Researcher: The target is a DUF86 domain-containing protein.

Target sequence: MKHNSIYLKHILDEIDFIISQTGNLTYDSLGENELYTRAFSRSMEIIGEAVKNLSQDFKDKHNNIEWKKISGMRDKIIHHYFNVDYDLIWDVIKNKLPGIKKKIQKVLETENT

Starting minibinder sequence: MKHPKDTDDEAVDFYEKLLELTKEGRKELAAAGKSPDAIILFGIASLDAADYVMKGRREMSLDEVMKTFQDDFKKILAS

Computed backbone of the complex, before any changes:
């Protein structure tokens, strides 16, 4: 479905942007710039909203992706953003987003033309 | 409204255009030598516009949302 592809492209673009802006950051430097943590939190919120805008039929077709875990990451980050949990943010960036990117890239490849 | 189930065709076209302009704007800011902070701030402005559309809000017209986004880009580029 054409609309699902737009949401997937948005998810990938935001993940790529996060990785590109944080690729040379250290854990300590992440904590020194609140703009980065605000932007990351906002990106994760929008990624979660994009997942919610995917049709249920599409999510059922691609159930090898744990769509609810992606939304769960957003919920955890929103819960902690006022008292920023830099360990959680660092773990998501370094250990979760790359895998999510690969899975979504594969889905987008199968949904192109 | 956290989970809009319906978007009209105009909102989807707007969302697609917003994403394209965001990609081009990020490239333009980087080519102009803008700081990482400026590029991140532009990203937040883009995400705010996207959130507005995805949630199906209609308090502002889509043209007003686009103008706000483009004005933010121009400020950042000129800074």
């Amino acid at each position: 479905m054409k609309h699902n592809s737009i949401y997937l492209k948005h998810i990938l673009d935001e993940i790529d942007f996060i990785i590109s802006q944080t690729g040379n950051l250290t854990y300590d430097s992440l904590g020194e710039n609140e703009l980065y943590t605000r932007a990351f939190s906002r990106s994760m919120e929008i990624i979660g909203e994009a997942v919610k805008n995917l049709s249920q039929d599409f999510k059922d077709k691609h159930n090898n992706i744990e769509w609810k875990k992606i939304s769960g990451m957003r919920d955890k980050i929103i819960h902690h953003y006022f008292n920023v949990d830099y360990d959680l943010i660092w773990d998501v960036i370094k250990n979760k987003l790359p895998g999510i990117k690969k899975k979504i890239q594969k889905v987008l490849e199968t949904e192109n033309t | 409204m956290k989970h809009p189930k319906d978007t009209d065709d105009e909102a989807v076209d707007f969302y697609e255009k917003l994403l394209e302009l965001t990609k081009e704007g990020r490239k333009e800011l980087a080519a102009a030598g803008k700081s990482p902070d400026a590029i991140i701030l532009f990203g937040i402005a883009s995400l705010d516009a996207a959130d507005y559309v995805m949630k199906g809000r209609r308090e502002m017209s889509l043209d007003e949302v686009m103008k706000t986004f483009q004005d933010d880009f121009k400020k950042i580029l000129a800074s």

Modeller: All structures and binding effects here are computed, and would need experiments to confirm them.

Researcher: What is the net effect on binding of the binder mutation I40L?

Modeller: A large predicted loss. In the parent, I40 on helix 2 nestles among target F17, Q21, L35 and Y36, while the mutant cannot be placed reliably. Leucine is just as hydrophobic, so side-chain shape probably matters here.

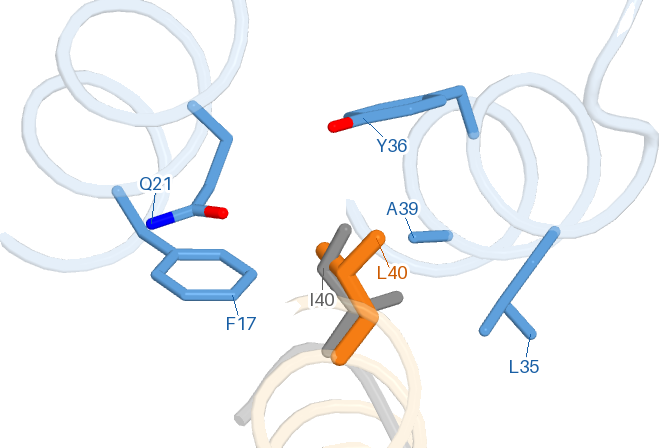
I40L near target F17, Q21, L35 and Y36, with the old side chain gray, the new one orange and target residues blue. In every panel, a dashed line is a polar contact in that particular model; only those that persist from model to model count as bonds in the text.

Researcher: Tell me what D37N does to affinity.

Modeller: It is predicted to lower it. D37 on helix 2 rests against target L35, and with asparagine the binding arrangement becomes uncertain. The side chains are similar in size, which suggests a role for the carboxylate, though the L35 contact doesn't explain it.

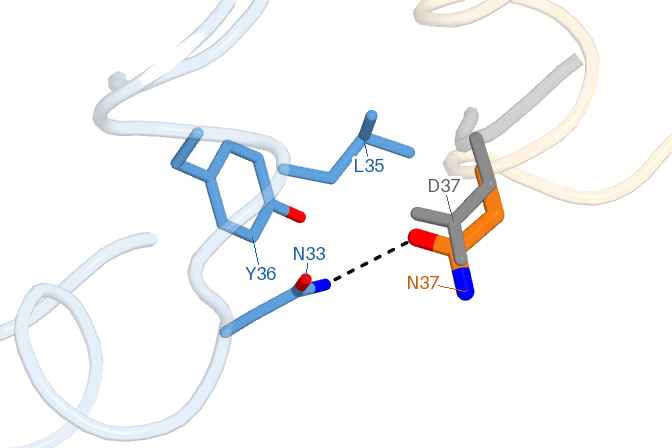
D37N beside target N33, L35 and Y36.

Researcher: Does Y15L make this a weaker binder?

Modeller: Far stronger, in fact, by prediction, so this mutant becomes the parent. Y15 on helix 1 touches target I6, Y7 and H10 and hydrogen-bonds to H10. Leucine gives up I6 but keeps the other two, with a backbone hydrogen bond to H10. Binder L18 now reaches target H10, and binder L19 reaches target K9 and D13. The smaller residue may let the helix settle more snugly, outweighing the lost salt bridges from binder K23 and R26 to target D13 and E14.

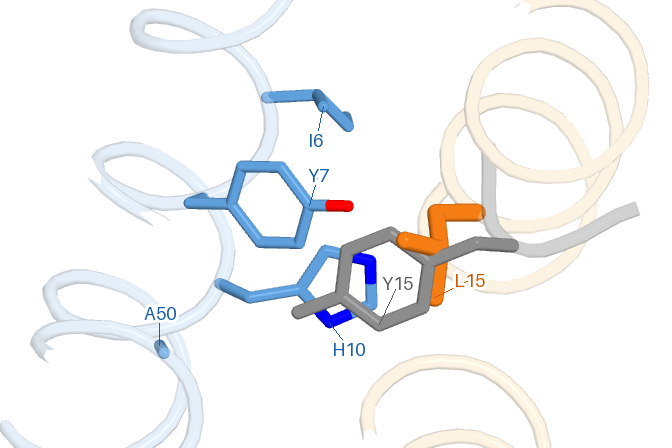
Y15L beside target I6, Y7 and H10.

Researcher: Is D51Y likely to hurt the interaction?

Modeller: Yes, it is expected to. D51 on helix 2 lies against target R42 and I46, forming a salt bridge with the arginine. Tyrosine touches target I46 and E49 but loses that bridge, which apparently costs more than is gained by removing a negative charge near E49.

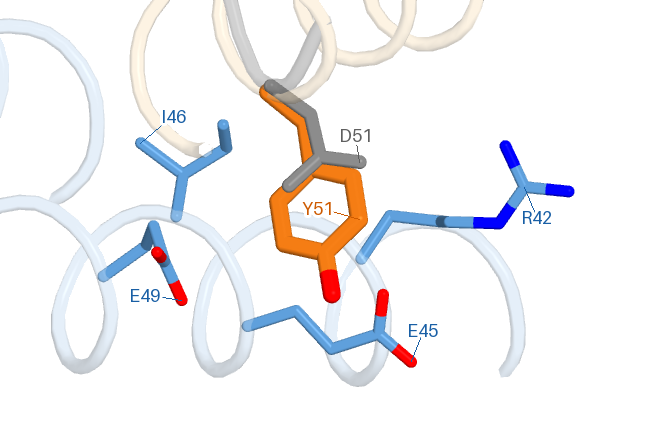
D51Y among target R42, E45, I46 and E49.

Researcher: Can I40V be regarded as beneficial?

Modeller: No, it is predicted to be inconsequential, and the parent keeps I40. Valine preserves the contacts with target Q21, L35 and Y36, although binder D37 loses a hydrogen bond to target N33. Valine and isoleucine both branch at the beta carbon, unlike leucine, so this site may prefer that shape.

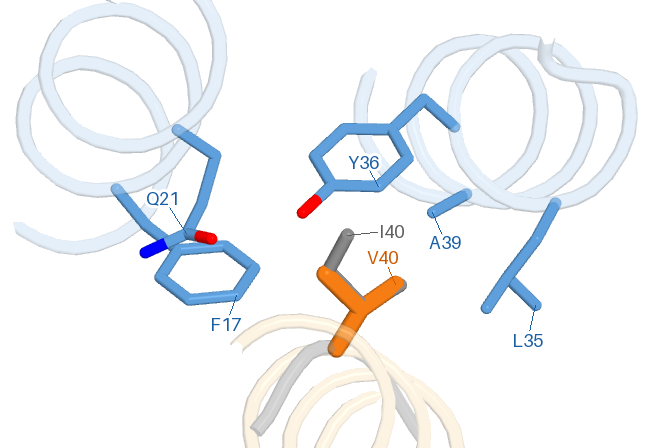
I40V among target F17, Q21, L35 and Y36.

Researcher: What is the net effect of putting D37W into the parent?

Modeller: A large loss in computed binding. D37 hydrogen-bonds to target N33 and leans on L35, whereas the tryptophan mutant has no dependable placement. Together with D37N, this suggests that the position needs a small, negatively charged side chain.

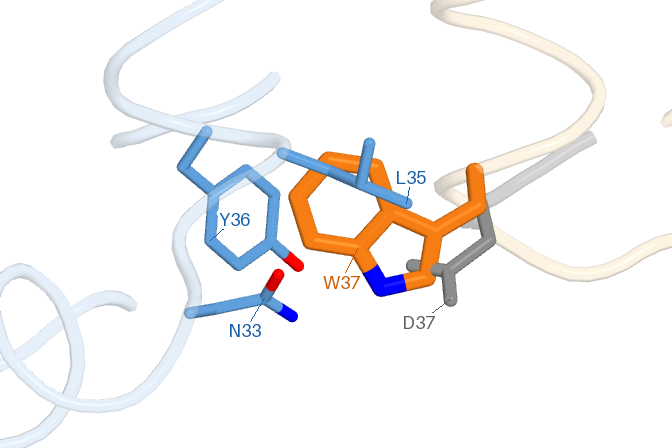
D37W beside target N33, L35 and Y36.

Researcher: What does D51H do to affinity?

Modeller: It lowers predicted affinity sharply. Histidine sits against target E45 and E49, giving up both the contact with I46 and the salt bridge to R42. Both replacements of binder D51 lose that bridge and fare worse, pointing to the charge pair as an anchor.

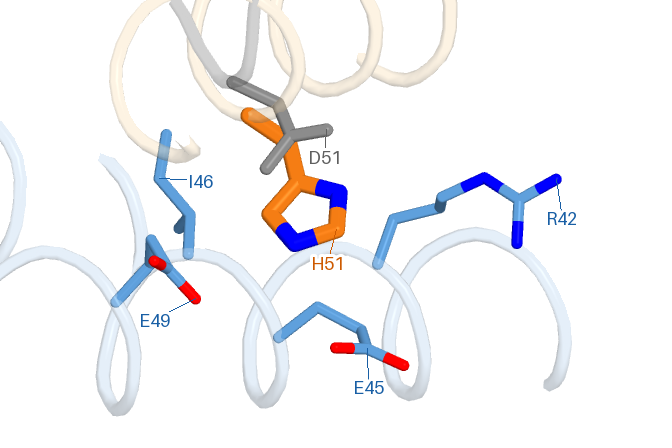
D51H among target R42, E45, I46 and E49.

Researcher: Is the V12Y mutant a weaker binder?

Modeller: Yes, much weaker as modelled. V12 on helix 1 fits against target H3 and I6, while tyrosine retains only H3. The ring is probably too bulky for a spot that suits a compact hydrophobic group.

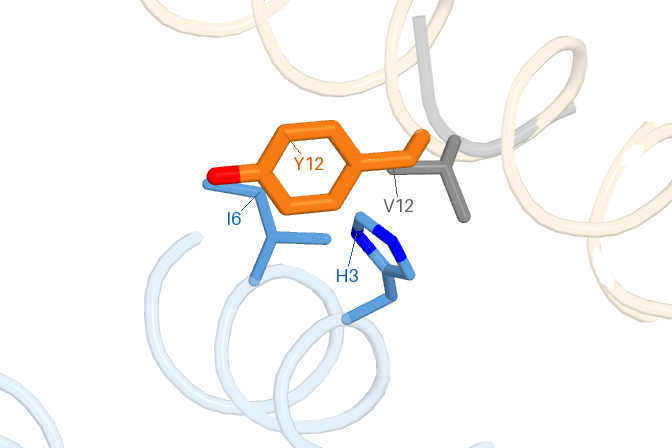
V12Y next to target H3 and I6.

Researcher: Would K55R hurt the interaction?

Modeller: No, predicted binding stays about the same, so K55 remains. This helix 2 lysine touches target E49 and lies near the positive R42. Arginine forms salt bridges with target E45 and E49 but approaches another positive residue, R74, so attraction and repulsion may roughly balance.

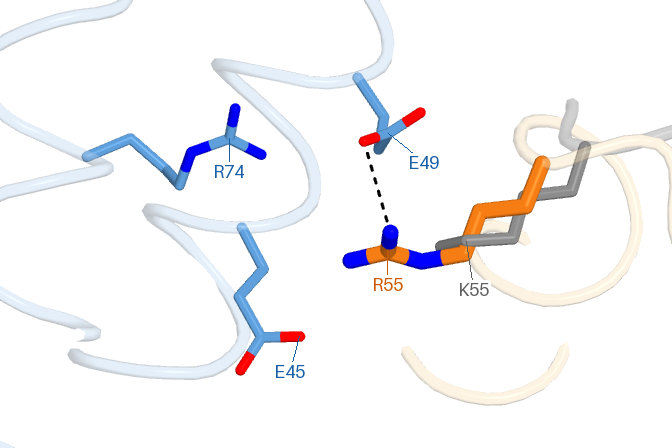
K55R near target E45, E49 and R74.

Researcher: Does P36Q benefit engagement of the target?

Modeller: Yes, the prediction is a gain, and the mutation is carried forward. P36 on helix 2 only grazes target Q21 and Y36. Glutamine lies against both and hydrogen-bonds to each, as well as to the backbone of Q21. Its longer, polar side chain likely satisfies partners that proline cannot. Elsewhere, binder D8 picks up target H3, while binder L18 leaves target H10.

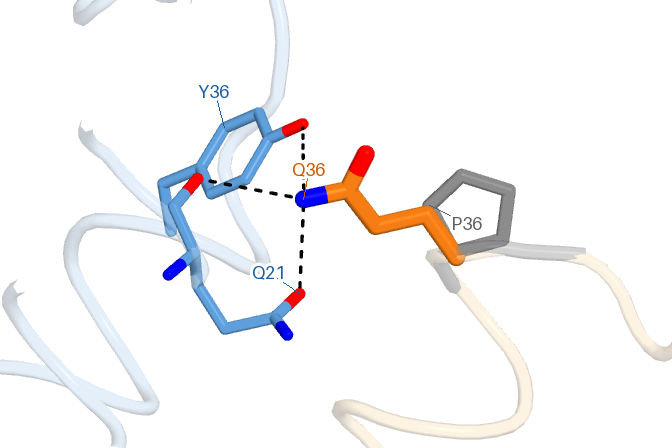
P36Q beside target Q21 and Y36.

Researcher: How does binding change overall with R26M?

Modeller: There is a large predicted loss. In this parent, R26 on helix 1 forms a salt bridge with target D13 and lies along F17. Methionine keeps only F17, and binder I39 and L41 lose touch with target F17 and L35, respectively. Hydrophobic contact alone seems insufficient beside this acidic part of the target.

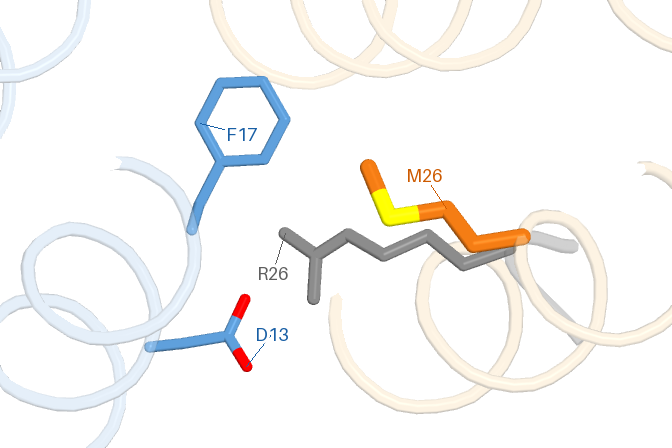
R26M beside target D13 and F17.

Researcher: Tell me how P4A affects affinity.

Modeller: It leaves computed affinity essentially unchanged and is not kept. Neither proline nor alanine, early in helix 1, makes a lasting contact with the target. Binder L18 regains target H10, to no evident benefit.

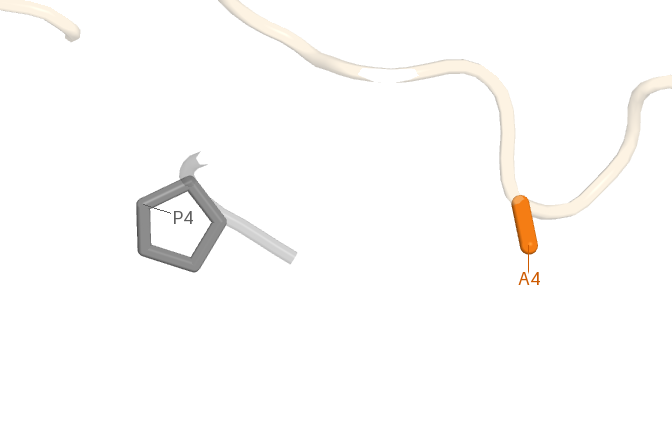
P4A with the old binder laid onto the new pose, and no target residue close enough to draw.

Researcher: Does E16W weaken the binder?

Modeller: Yes, it is predicted to bind more weakly. E16 on helix 1 forms a salt bridge with target K2 and touches I6. Tryptophan contacts target I6 and K9 but cannot pair with the charge. Binder D8 and V12 also lose target H3 and I6, and binder K55 comes near the like-charged target R42. The lost charge and added bulk may both contribute.

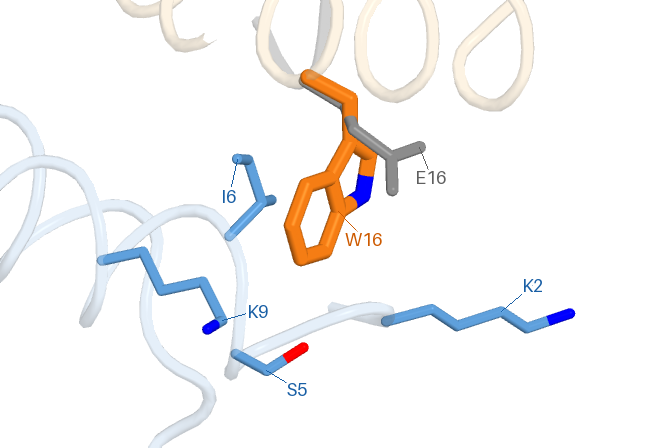
E16W near target K2, S5, I6 and K9.

Researcher: Is K23Y likely to harm the interaction?

Modeller: Yes, the modelled interaction suffers. K23 on helix 1 merely brushes target D13, and tyrosine finds no stable partner. Binder D8 and I39 lose target H3 and F17, while binder L18 gains target H10. A positive charge near D13 may help at a distance, but the direct contacts explain little.

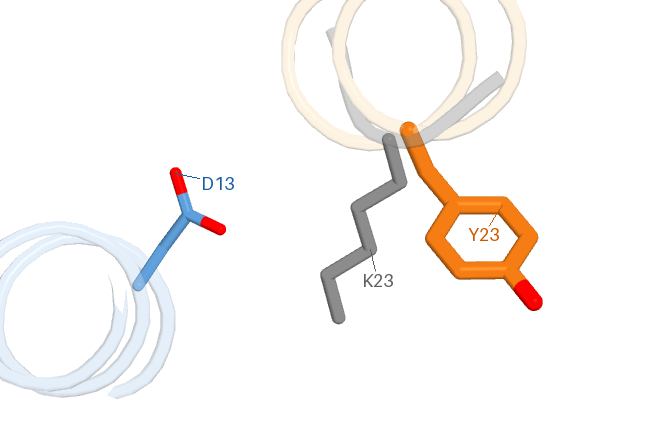
K23Y near target D13.

Researcher: Can L47A be counted as beneficial?

Modeller: Yes, it improves predicted binding and joins the parent. L47 on helix 2 touches target E14, R42, S43 and I46, while alanine keeps just R42 and I46. However, binder A50 now meets target I46, and binder L18 meets target H10. Trimming the side chain may relieve crowding, enough to offset binder I39 leaving target F17 and binder K55 nearing target R42.

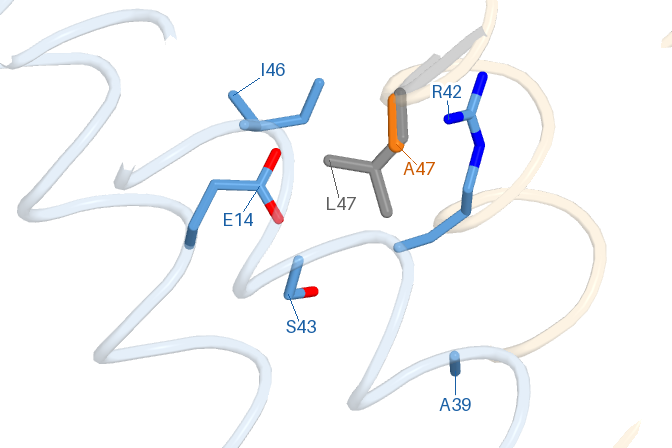
L47A among target E14, R42, S43 and I46.

Researcher: What is the net effect of L15F?

Modeller: A net loss in predicted binding. Phenylalanine keeps leucine's contacts with target Y7 and H10, including the backbone hydrogen bond, and adds I6, but binder V12 loses its own contact with I6. Tyrosine also reaches I6 and fares worse than leucine, so an aromatic ring here may interfere with how neighbouring residues fit.

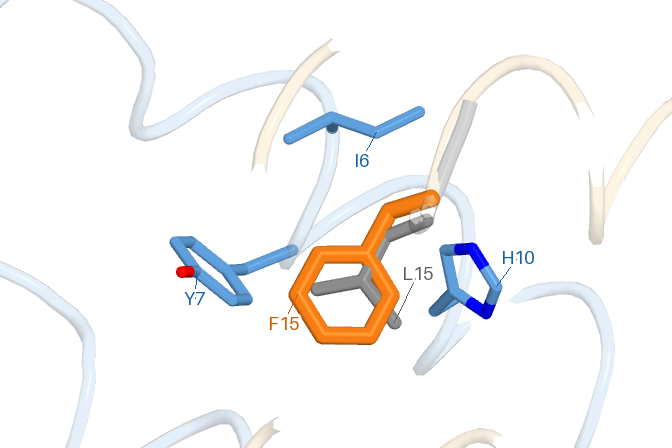
L15F beside target I6, Y7 and H10.

Researcher: What happens to affinity with I39H?

Modeller: It is expected to stay about level, and the parent keeps I39. Either side chain at this helix 2 position only skims target F17 and Q21, so there is probably little to gain or lose.

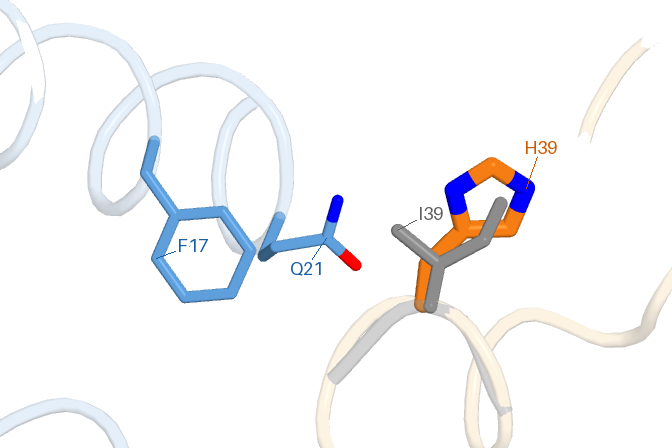
I39H near target F17 and Q21.

Researcher: Does R26K give a weaker binder?

Modeller: Not weaker, just about equivalent in the predictions, so R26 stays. Lysine keeps the contact with target F17 but lacks the salt bridge to D13. Binder L18 loses target H10, while binder D51 is no longer close to the like-charged target E45. Since lysine is tolerated and methionine is not, positive charge may matter more than that particular bridge.

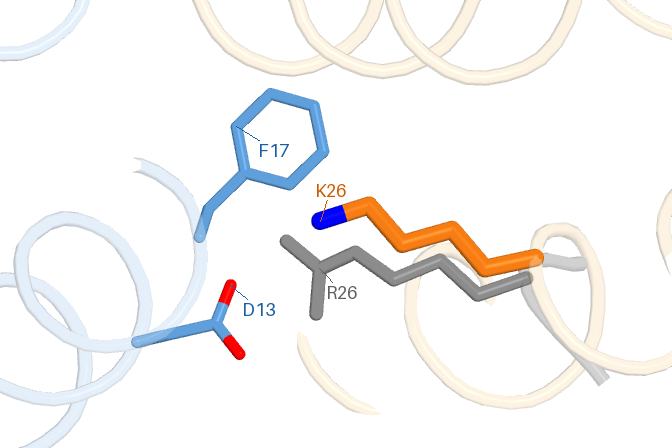
R26K beside target D13 and F17.

Researcher: Which design comes out best overall?

Modeller: The Y15L/P36Q/L47A mutant, which has a confidently modelled interface and is predicted to bind far better than the start.

Its sequence: MKHPKDTDDEAVDFLEKLLELTKEGRKELAAAGKSQDAIILFGIASADAADYVMKGRREMSLDEVMKTFQDDFKKILAS

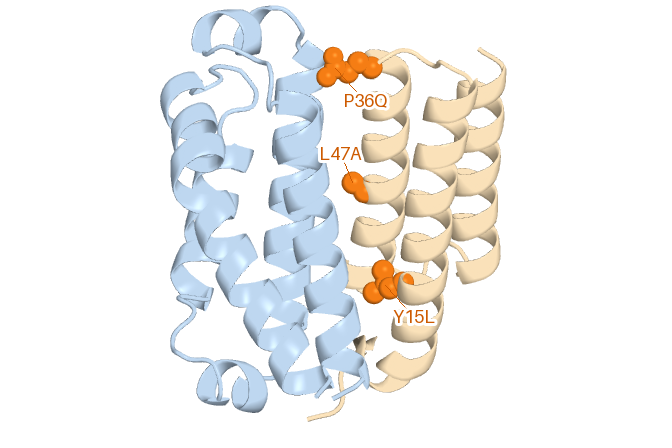
The whole final complex, with the target pale blue, the binder pale orange and the Y15L/P36Q/L47A side chains as orange spheres.

Researcher: What does this target want from a binder?

Modeller: On binder helix 1, the predictions favor the aliphatic V12 and L15 against target H3, I6, Y7 and H10, with glutamate over tryptophan at 16. Near target D13 and F17 they favor positive charge: lysine at binder position 23, and arginine or lysine at 26.

On helix 2, they favor Q36 for hydrogen bonds to target Q21 and Y36, D37 beside target N33, and a beta-branched isoleucine or valine at 40 against target L35 and Y36. Further along, they prefer a small alanine at 47 and keep binder D51 paired with target R42. Binder positions 4, 39 and 55 tolerate the replacements tried.

They argue against aromatic side chains at binder positions 12, 15, 16 and 23, leucine at 40 or 47, and removing the charge at 26, 37 or 51.